# A minibinder against a phage virion morphogenesis protein

The binder covered a broad surface of its target, a phage virion morphogenesis protein from Endozoicomonadaceae. That surface comprised an exposed strand edge, the loops beside it, and helices bearing many hydrophobic side chains. The binder, 66 residues long, met it with three helices and a short strand.

Target sequence: MLALEQAQQEIQNIMDTVMLHQQRRPLFSRIGRVLVSDAKLNFRGQHDPKGNSWVPLKLRTGRILSDTGRLRNSLSYKTGDDEVEIGTNILYAKTHQFGATIRPKKAKVLAFPGPDGKTIFAKQVTIPARPFLGVEKRQVNKIHQTIDQWVQDVANRNV

Starting binder: MKSKDEKKLEFMIEKVKKLGKKLFYGNKEKIVEQILYVYLFYKVNKEFEFEISFEEFEEIIEEYKK

Computed backbone of the complex, before any changes:
Amino acid sequence: MLALEQAQQEIQNIMDTVMLHQQRRPLFSRIGRVLVSDAKLNFRGQHDPKGNSWVPLKLRTGRILSDTGRLRNSLSYKTGDDEVEIGTNILYAKTHQFGATIRPKKAKVLAFPGPDGKTIFAKQVTIPARPFLGVEKRQVNKIHQTIDQWVQDVANRNV
Amino acid sequence: MKSKDEKKLEFMIEKVKKLGKKLFYGNKEKIVEQILYVYLFYKVNKEFEFEISFEEFEEIIEEYKK
Repeated sequence: MLALEQAQQEIQNIMDTVMLHQQRRPLFSRIGRVLVSDAKLNFRGQHDPKGNSWVPLKLRTGRILSDTGRLRNSLSYKTGDDEVEIGTNILYAKTHQFGATIRPKKAKVLAFPGPDGKTIFAKQVTIPARPFLGVEKRQVNKIHQTIDQWVQDVANRNV
Repeated sequence: MKSKDEKKLEFMIEKVKKLGKKLFYGNKEKIVEQILYVYLFYKVNKEFEFEISFEEFEEIIEEYKK
């Protein structure tokens, strides 16, 4: 079909011009910077990647996850030839991102101090997720804008 | 209600999210070349008067990479 052949030719022309540019590592590095900045924004706004507010940190829960500034500042990216990895090596990051349910392993109940200093007994403790990493509409839009700008930069250069 | 361009953007968003479910783990996220392919697919479908399926686009990319 002529229309399909025209599509293939136009895709080939775009790919020759921009997709097979041998310096794609800078593109993925730029995406990494943008997404690290986006993740830090989620900490500052205390919201998930969709923009929905986190369950507020209580003083005692904040102490368990208390180093949110350290977690935020530990965010980084690592660039490969055709990928970028965004994240952190902070051990409590998984609990912050996904939450956790803590259950006793041998005892019948957990025992922990309550707000009035009395011991609280519970069969489990649930820490709600407070996600900071994710690819939702806002992040896709930022990735799109980053690629679009990079494509324009390549098209405007004599490289 | 939604414009043609909004529908194409939503397709791109959903495709990237689906890829993300398979590529994101733990407290780290990987953004891989396939997201660039989804972007280019979106741009082609926005800029040209004909439409191709994403599967057709993928076949073209894989042939081109050989």

Every structure was predicted, and every outcome came from a computed assessment of the interface rather than a measurement. Each candidate was built on the running best, and its swaps were carried forward only if it improved on that design.

## The helical faces and neighboring loops

The first candidate put arginine in place of Lys8, tyrosine in place of Val32 and glutamate in place of Val44. Lys8 had no steady partner, while Val32 lay against target Glu83 and Val44 against target Ile11. The predicted consequence for complex formation was a loss. The variant could not be placed reliably on the target. A charge beside hydrophobic Ile11 may have been costly, but no swap was isolated.

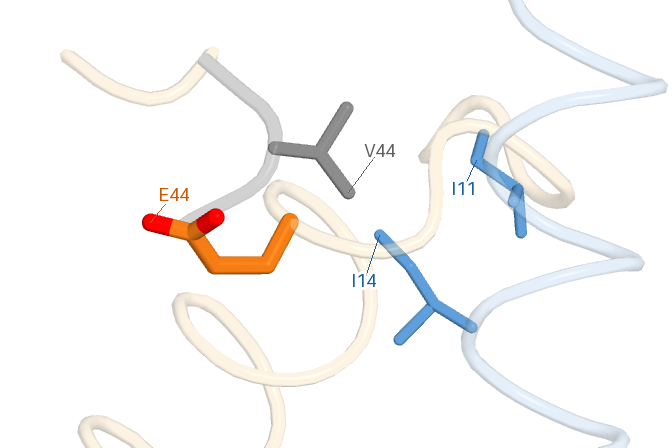
Glutamate (orange) in place of Val44 (gray), overlaid on the earlier pose, with target Ile11 and Ile14 in blue. The close-ups each come from a single predicted structure, whose polar contacts are dashed; a bond that most other predictions lack is treated as absent in the text.

Valine went in place of Gly20, a first-helix residue without a steady target contact. With this swap, predicted binding rose sharply, and the candidate became the running best. Val20 rested against target Val135, probably filling a hydrophobic space that glycine had left empty.

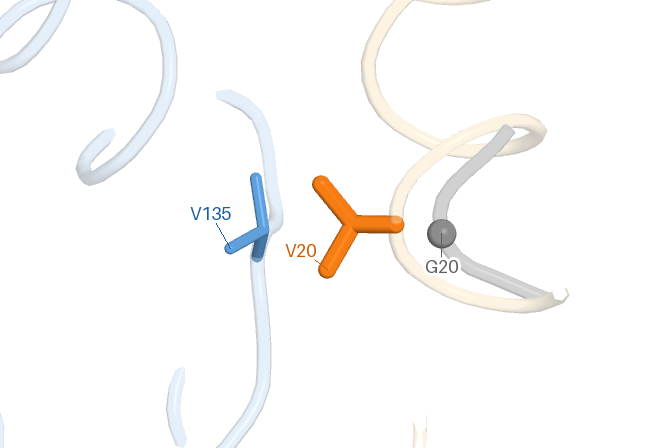
Valine in place of Gly20, with target Val135.

Next came proline in place of Phe50, a loop residue lying against target Gln6, Ala7 and Glu10. This variant's computed affinity was far lower than that of the running best. No dependable pose emerged. Losing the ring or restricting the loop may have mattered in this particular sequence.

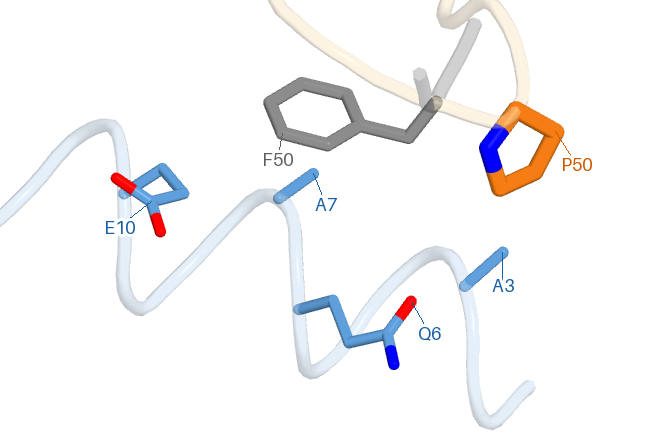
Proline in place of Phe50, overlaid on the earlier pose near target Gln6, Ala7 and Glu10.

Tyrosine was tried in place of Gly26, in a loop that grazed target Lys94 and Phe98. The swap was predicted to render the binder much less potent at binding. Its placement became uncertain, perhaps because this loop needed glycine's small size or unusual backbone angles.

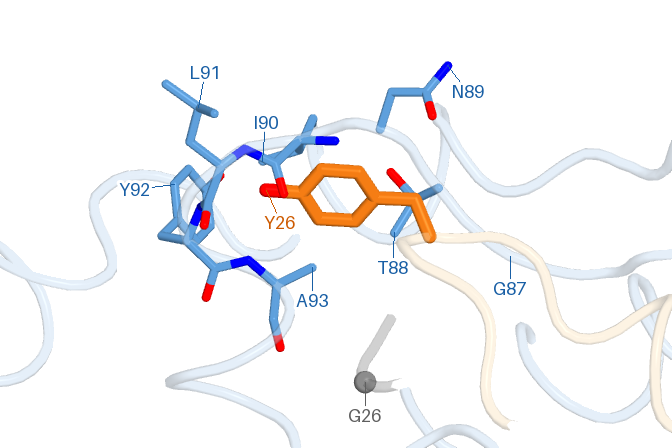
Tyrosine in place of Gly26, overlaid on the earlier pose near target Gly87 through Ala93.

Another candidate combined tyrosine in place of Val16, tyrosine in place of Lys28 and arginine in place of Ile35. Val16 had touched target Val140, and Ile35 had brushed target Ile143. Lys28, on the strand, had a salt bridge to target Glu85 and a hydrogen bond to target Asn89. For modelled complex formation, the result was a large loss. No reliable arrangement was found. Lost charge pairing or crowding could each have contributed.

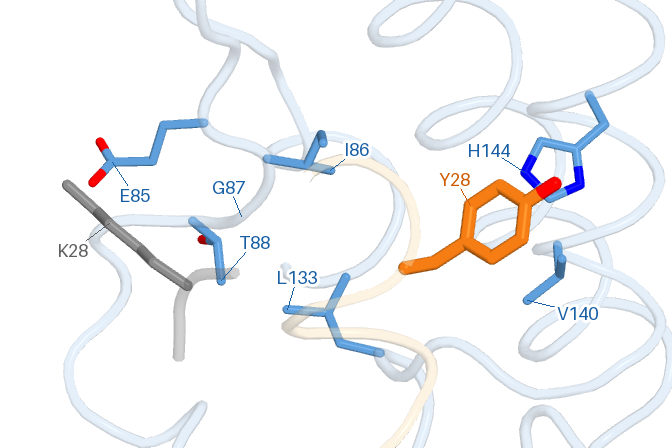
Tyrosine in place of Lys28, overlaid on the earlier pose, with target residues including Glu85 through Thr88.

Glutamate went in place of Ile13, which leaned from the first helix onto target Lys137 and Val140. With glutamate there, predicted binding fell. Both contacts persisted, and binder Tyr64 gained a hydrogen bond to the backbone of target Met15, so the contacts alone did not explain the decline. A carboxylate plausibly suited nonpolar Val140 less well.

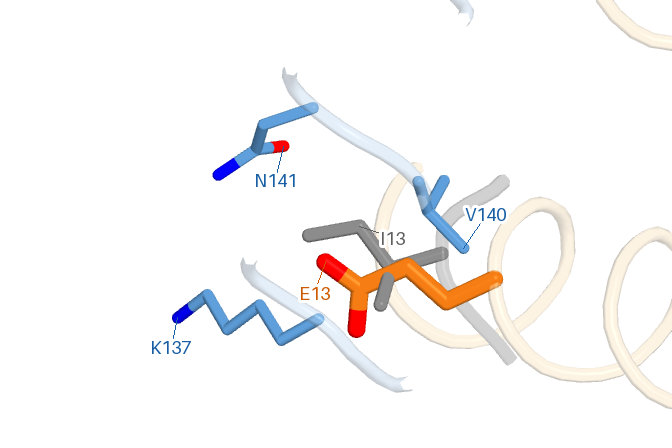
Glutamate in place of Ile13, with target Lys137, Val140 and Asn141.

In the third helix, tyrosine went in place of Phe57, which rested on target Ile11. The variant's expected affinity was far below that of the running best. The complex was left unresolved, possibly because the added hydroxyl lacked room or a polar partner.

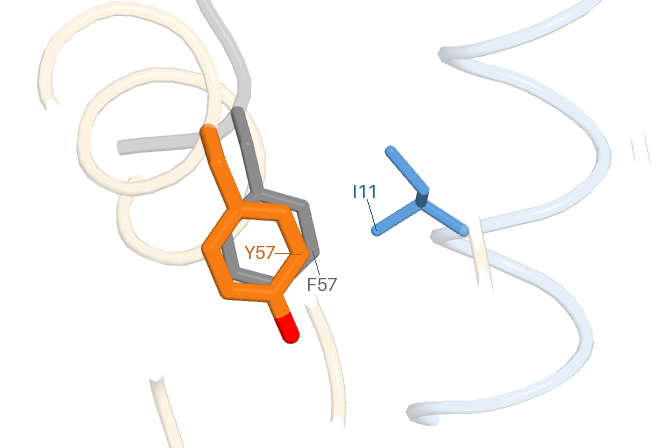
Tyrosine in place of Phe57, overlaid on the earlier pose beside target Ile11.

## The strand edge and the binder's second helix

The next candidate carried alanine in place of Met12, phenylalanine in place of Glu29 and proline in place of Phe50. Met12 had touched target His144, and Phe50 target Gln6, Ala7 and Glu10. Glu29, on the strand, had paired backbones with target Ile86, touched Leu133 and Gly134, and hydrogen-bonded to the latter's backbone. Together the swaps made the binder more potent at binding in the prediction, and all three joined Val20 in the running best.

Phe29 kept the backbone pairing and nestled among target Leu35, Ile86, Leu133 and Val135. Binder Ile31 and Leu36 both reached target Phe28. Ala12 only grazed His144, Pro50 had no steady contact, and binder Phe48 lost target Ile14. An aromatic ring probably suited the hydrophobic cluster better than a charge, although its contribution was not isolated. The contacts did not explain why Pro50, damaging alone, was tolerated here.

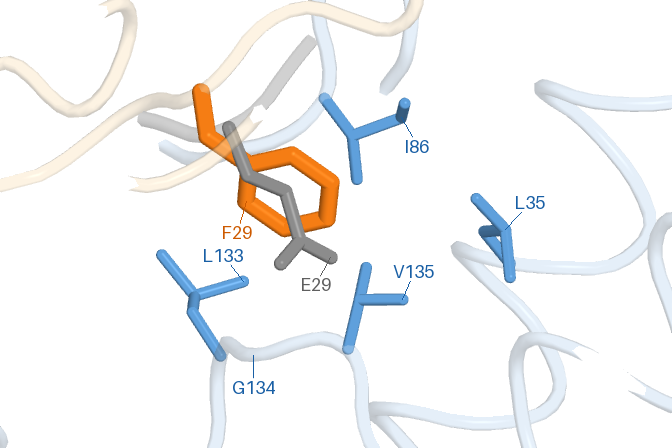
Phenylalanine in place of Glu29, with target Leu35, Ile86 and Leu133 through Val135.

Serine went in place of Tyr39, a second-helix residue that lay across target His144, Ile147 and Asp148 and hydrogen-bonded to Asp148. With serine there, computed binding fell steeply. No trustworthy pose remained. Serine kept a hydroxyl but presumably lacked the ring's reach and packing surface.

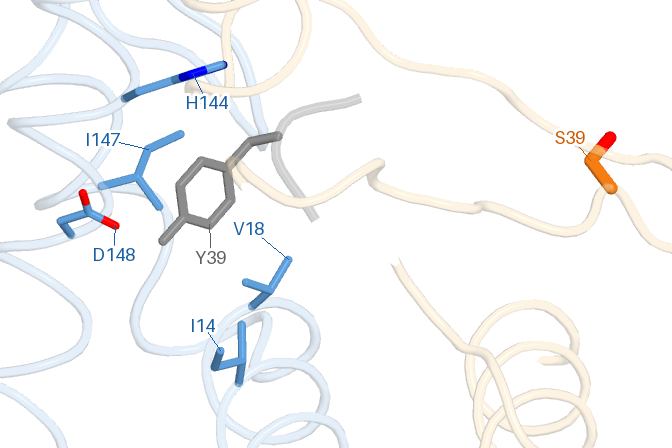
Serine in place of Tyr39, overlaid on the earlier pose near target His144, Ile147 and Asp148.

One helical turn along, alanine went in place of Lys43, the salt-bridge partner of target Asp148. The variant's predicted affinity was about the same as that of the running best, and the swap was not kept. Ala43 made no lasting contact, suggesting that the bridge had added little, as is common when water competes for charges.

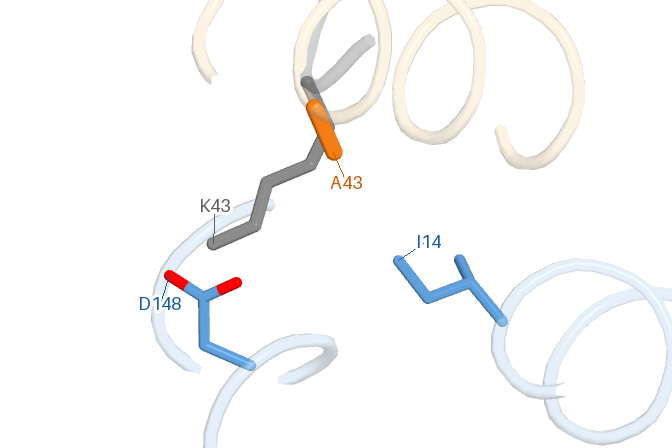
Alanine in place of Lys43, with target Ile14 and Asp148.

Lysine was tried in place of Glu49, a loop residue with no steady target partner. The swap left the binder about equally potent in modelled binding and was not retained. Lys49 also stayed clear of the target, which likely explained the indifference to charge.

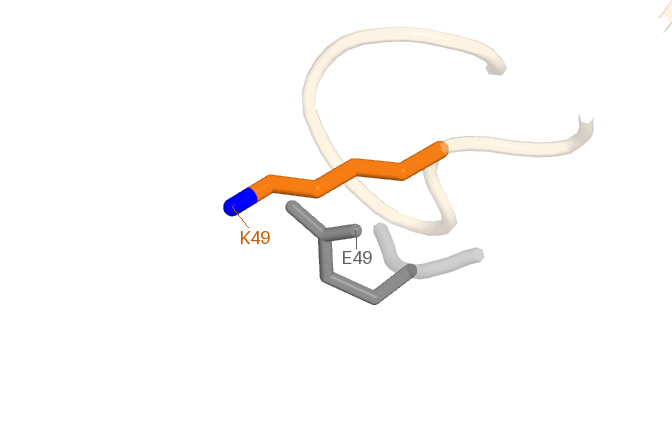
Lysine in place of Glu49, with no target residue near enough to draw.

Glycine then went in place of Val44, the second helix's contact with target Ile11. The computed consequence for complex formation was a large loss. The binder had no well-defined position. Glycine removed a hydrophobic contact and may have loosened the helix. A need for nonpolar packing here would also fit the earlier glutamate candidate.

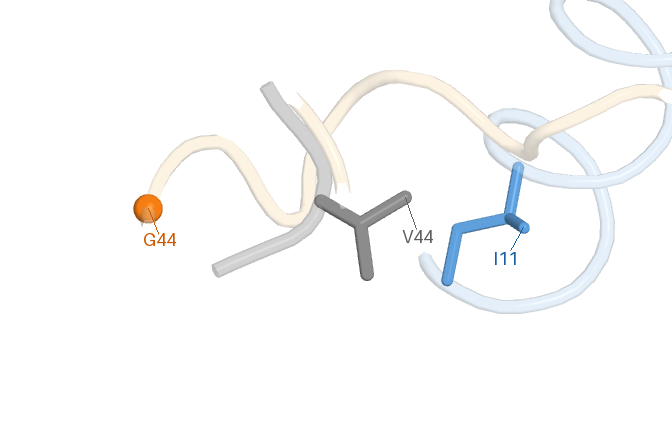
Glycine in place of Val44, overlaid on the earlier pose beside target Ile11.

## The binder's strand and loops

One candidate joined isoleucine in place of Phe29, phenylalanine in place of Tyr42 and lysine in place of Phe48. Phe29 had occupied the hydrophobic cluster, Tyr42 had touched target His144, and Phe48 had covered target Ala7, Glu10 and Ile11. With these swaps, predicted binding fell sharply.

Ile29 retained the backbone pairing and touched target Leu133 through Val135, but no longer packed against Leu35 or Ile86. Phe42 still met His144, while Lys48 found no steady partner. Binder Phe24 lost target Leu133, and binder Ile31 and Leu36 lost target Phe28. Thinner hydrophobic packing was the likely cause, though no single swap could be blamed.

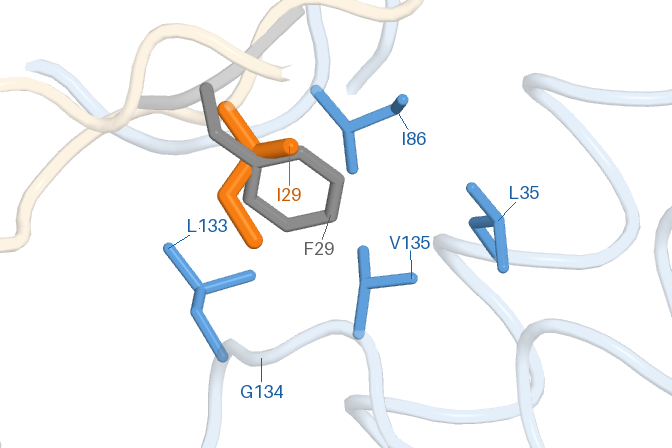
Isoleucine in place of Phe29, with target Leu35, Ile86 and Leu133 through Val135.

Tyrosine alone went in place of Phe29, whose ring touched target Leu35, Ile86, Leu133 and Val135. This variant's expected affinity roughly matched that of the running best, so phenylalanine stayed. Tyr29 kept the backbone pairing and every partner except Leu35, while binder Phe48 gained target Gln6. Either aromatic ring apparently served.

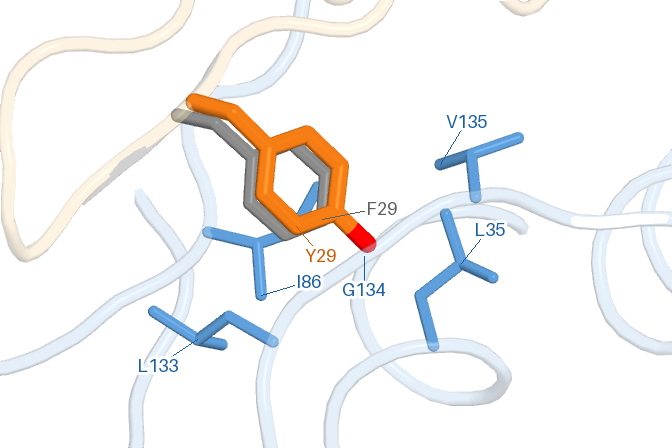
Tyrosine in place of Phe29, with target Leu35, Ile86 and Leu133 through Val135.

Tyrosine in place of Phe29, at the same cluster, returned with glycine in place of Lys17 and isoleucine in place of Phe48. Lys17 had formed a salt bridge with target Glu136, and Phe48 had covered target Ala7, Glu10 and Ile11. The combination left the binder about equally potent in predicted binding and was not carried forward. Tyr29 behaved as before, Gly17 brushed target Val135, Ile48 kept only Ala7, and binder Leu36 lost target Val18. Neither the bridge nor the Phe48 ring seemed essential in this setting.

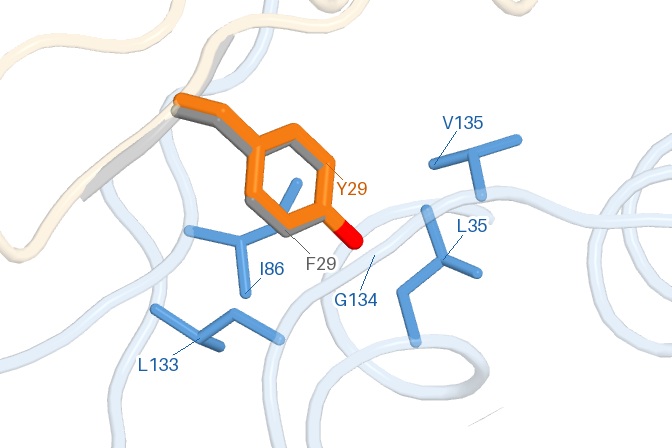
Tyrosine in place of Phe29 in the three-swap candidate, with target Leu35, Ile86 and Leu133 through Val135.

Another candidate put arginine in place of Gly26, methionine in place of Asn27 and tyrosine in place of binder Ile31. Gly26 had skimmed target Lys94, Gln97 and Phe98, while Asn27 had hydrogen-bonded to the backbone of target Thr88 and touched Lys94. Ile31 had paired backbones with target Val84 and packed against it and the target's Phe28, Ile31 and Leu35. The predicted effect on complex formation was a large loss. No convincing pose emerged. Crowding along the loop and strand was plausible, but the swaps could not be disentangled.

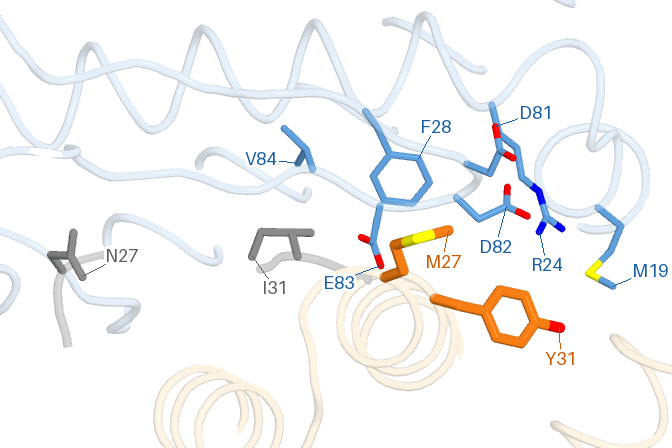
Tyrosine in place of binder Ile31 and methionine in place of Asn27, overlaid on the earlier pose, with target residues including Phe28 and Val84.

## The whole interface

The overall best design carried Ala12, Val20, Phe29 and Pro50, and its predicted binding was far better than that of the start.

Final sequence: MKSKDEKKLEFAIEKVKKLVKKLFYGNKFKIVEQILYVYLFYKVNKEFEPEISFEEFEEIIEEYKK

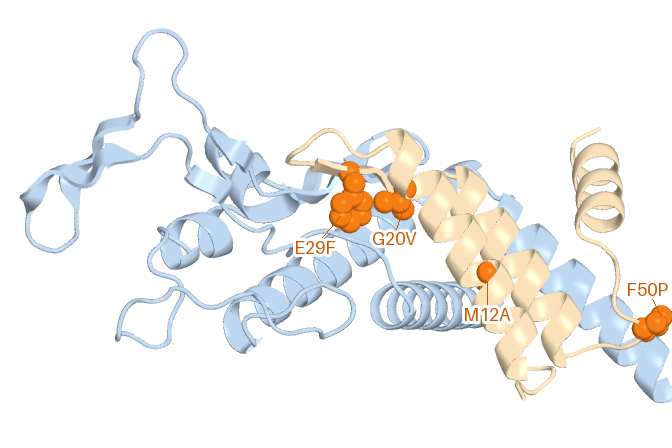
The final complex, with the target pale blue, the binder pale orange and side chains that differ from the start as orange spheres.

The predictions favored a binder whose backbone paired with target Val84, Ile86 and Thr88, with hydrophobic packing alongside. Single swaps supported Val20 against target Val135, nonpolar Ile13 against target Val140, aromatic Tyr39 across target His144, Ile147 and Asp148, and Val44 and Phe57 against target Ile11. At binder position 29, phenylalanine or tyrosine suited the hydrophobic cluster. Support for keeping binder Asn27, Lys28 and Ile31 came only from combined swaps.

The predictions disfavored glutamate at binder position 13, bulk at Gly26, a hydroxyl on Phe57, and shrinking Tyr39 or Val44, while proline at position 50 depended on the accompanying swaps. The salt bridges from binder Lys17 and Lys43 appeared dispensable, so the modelled interface relied more on well-fitted nonpolar and aromatic side chains than on those charge pairs.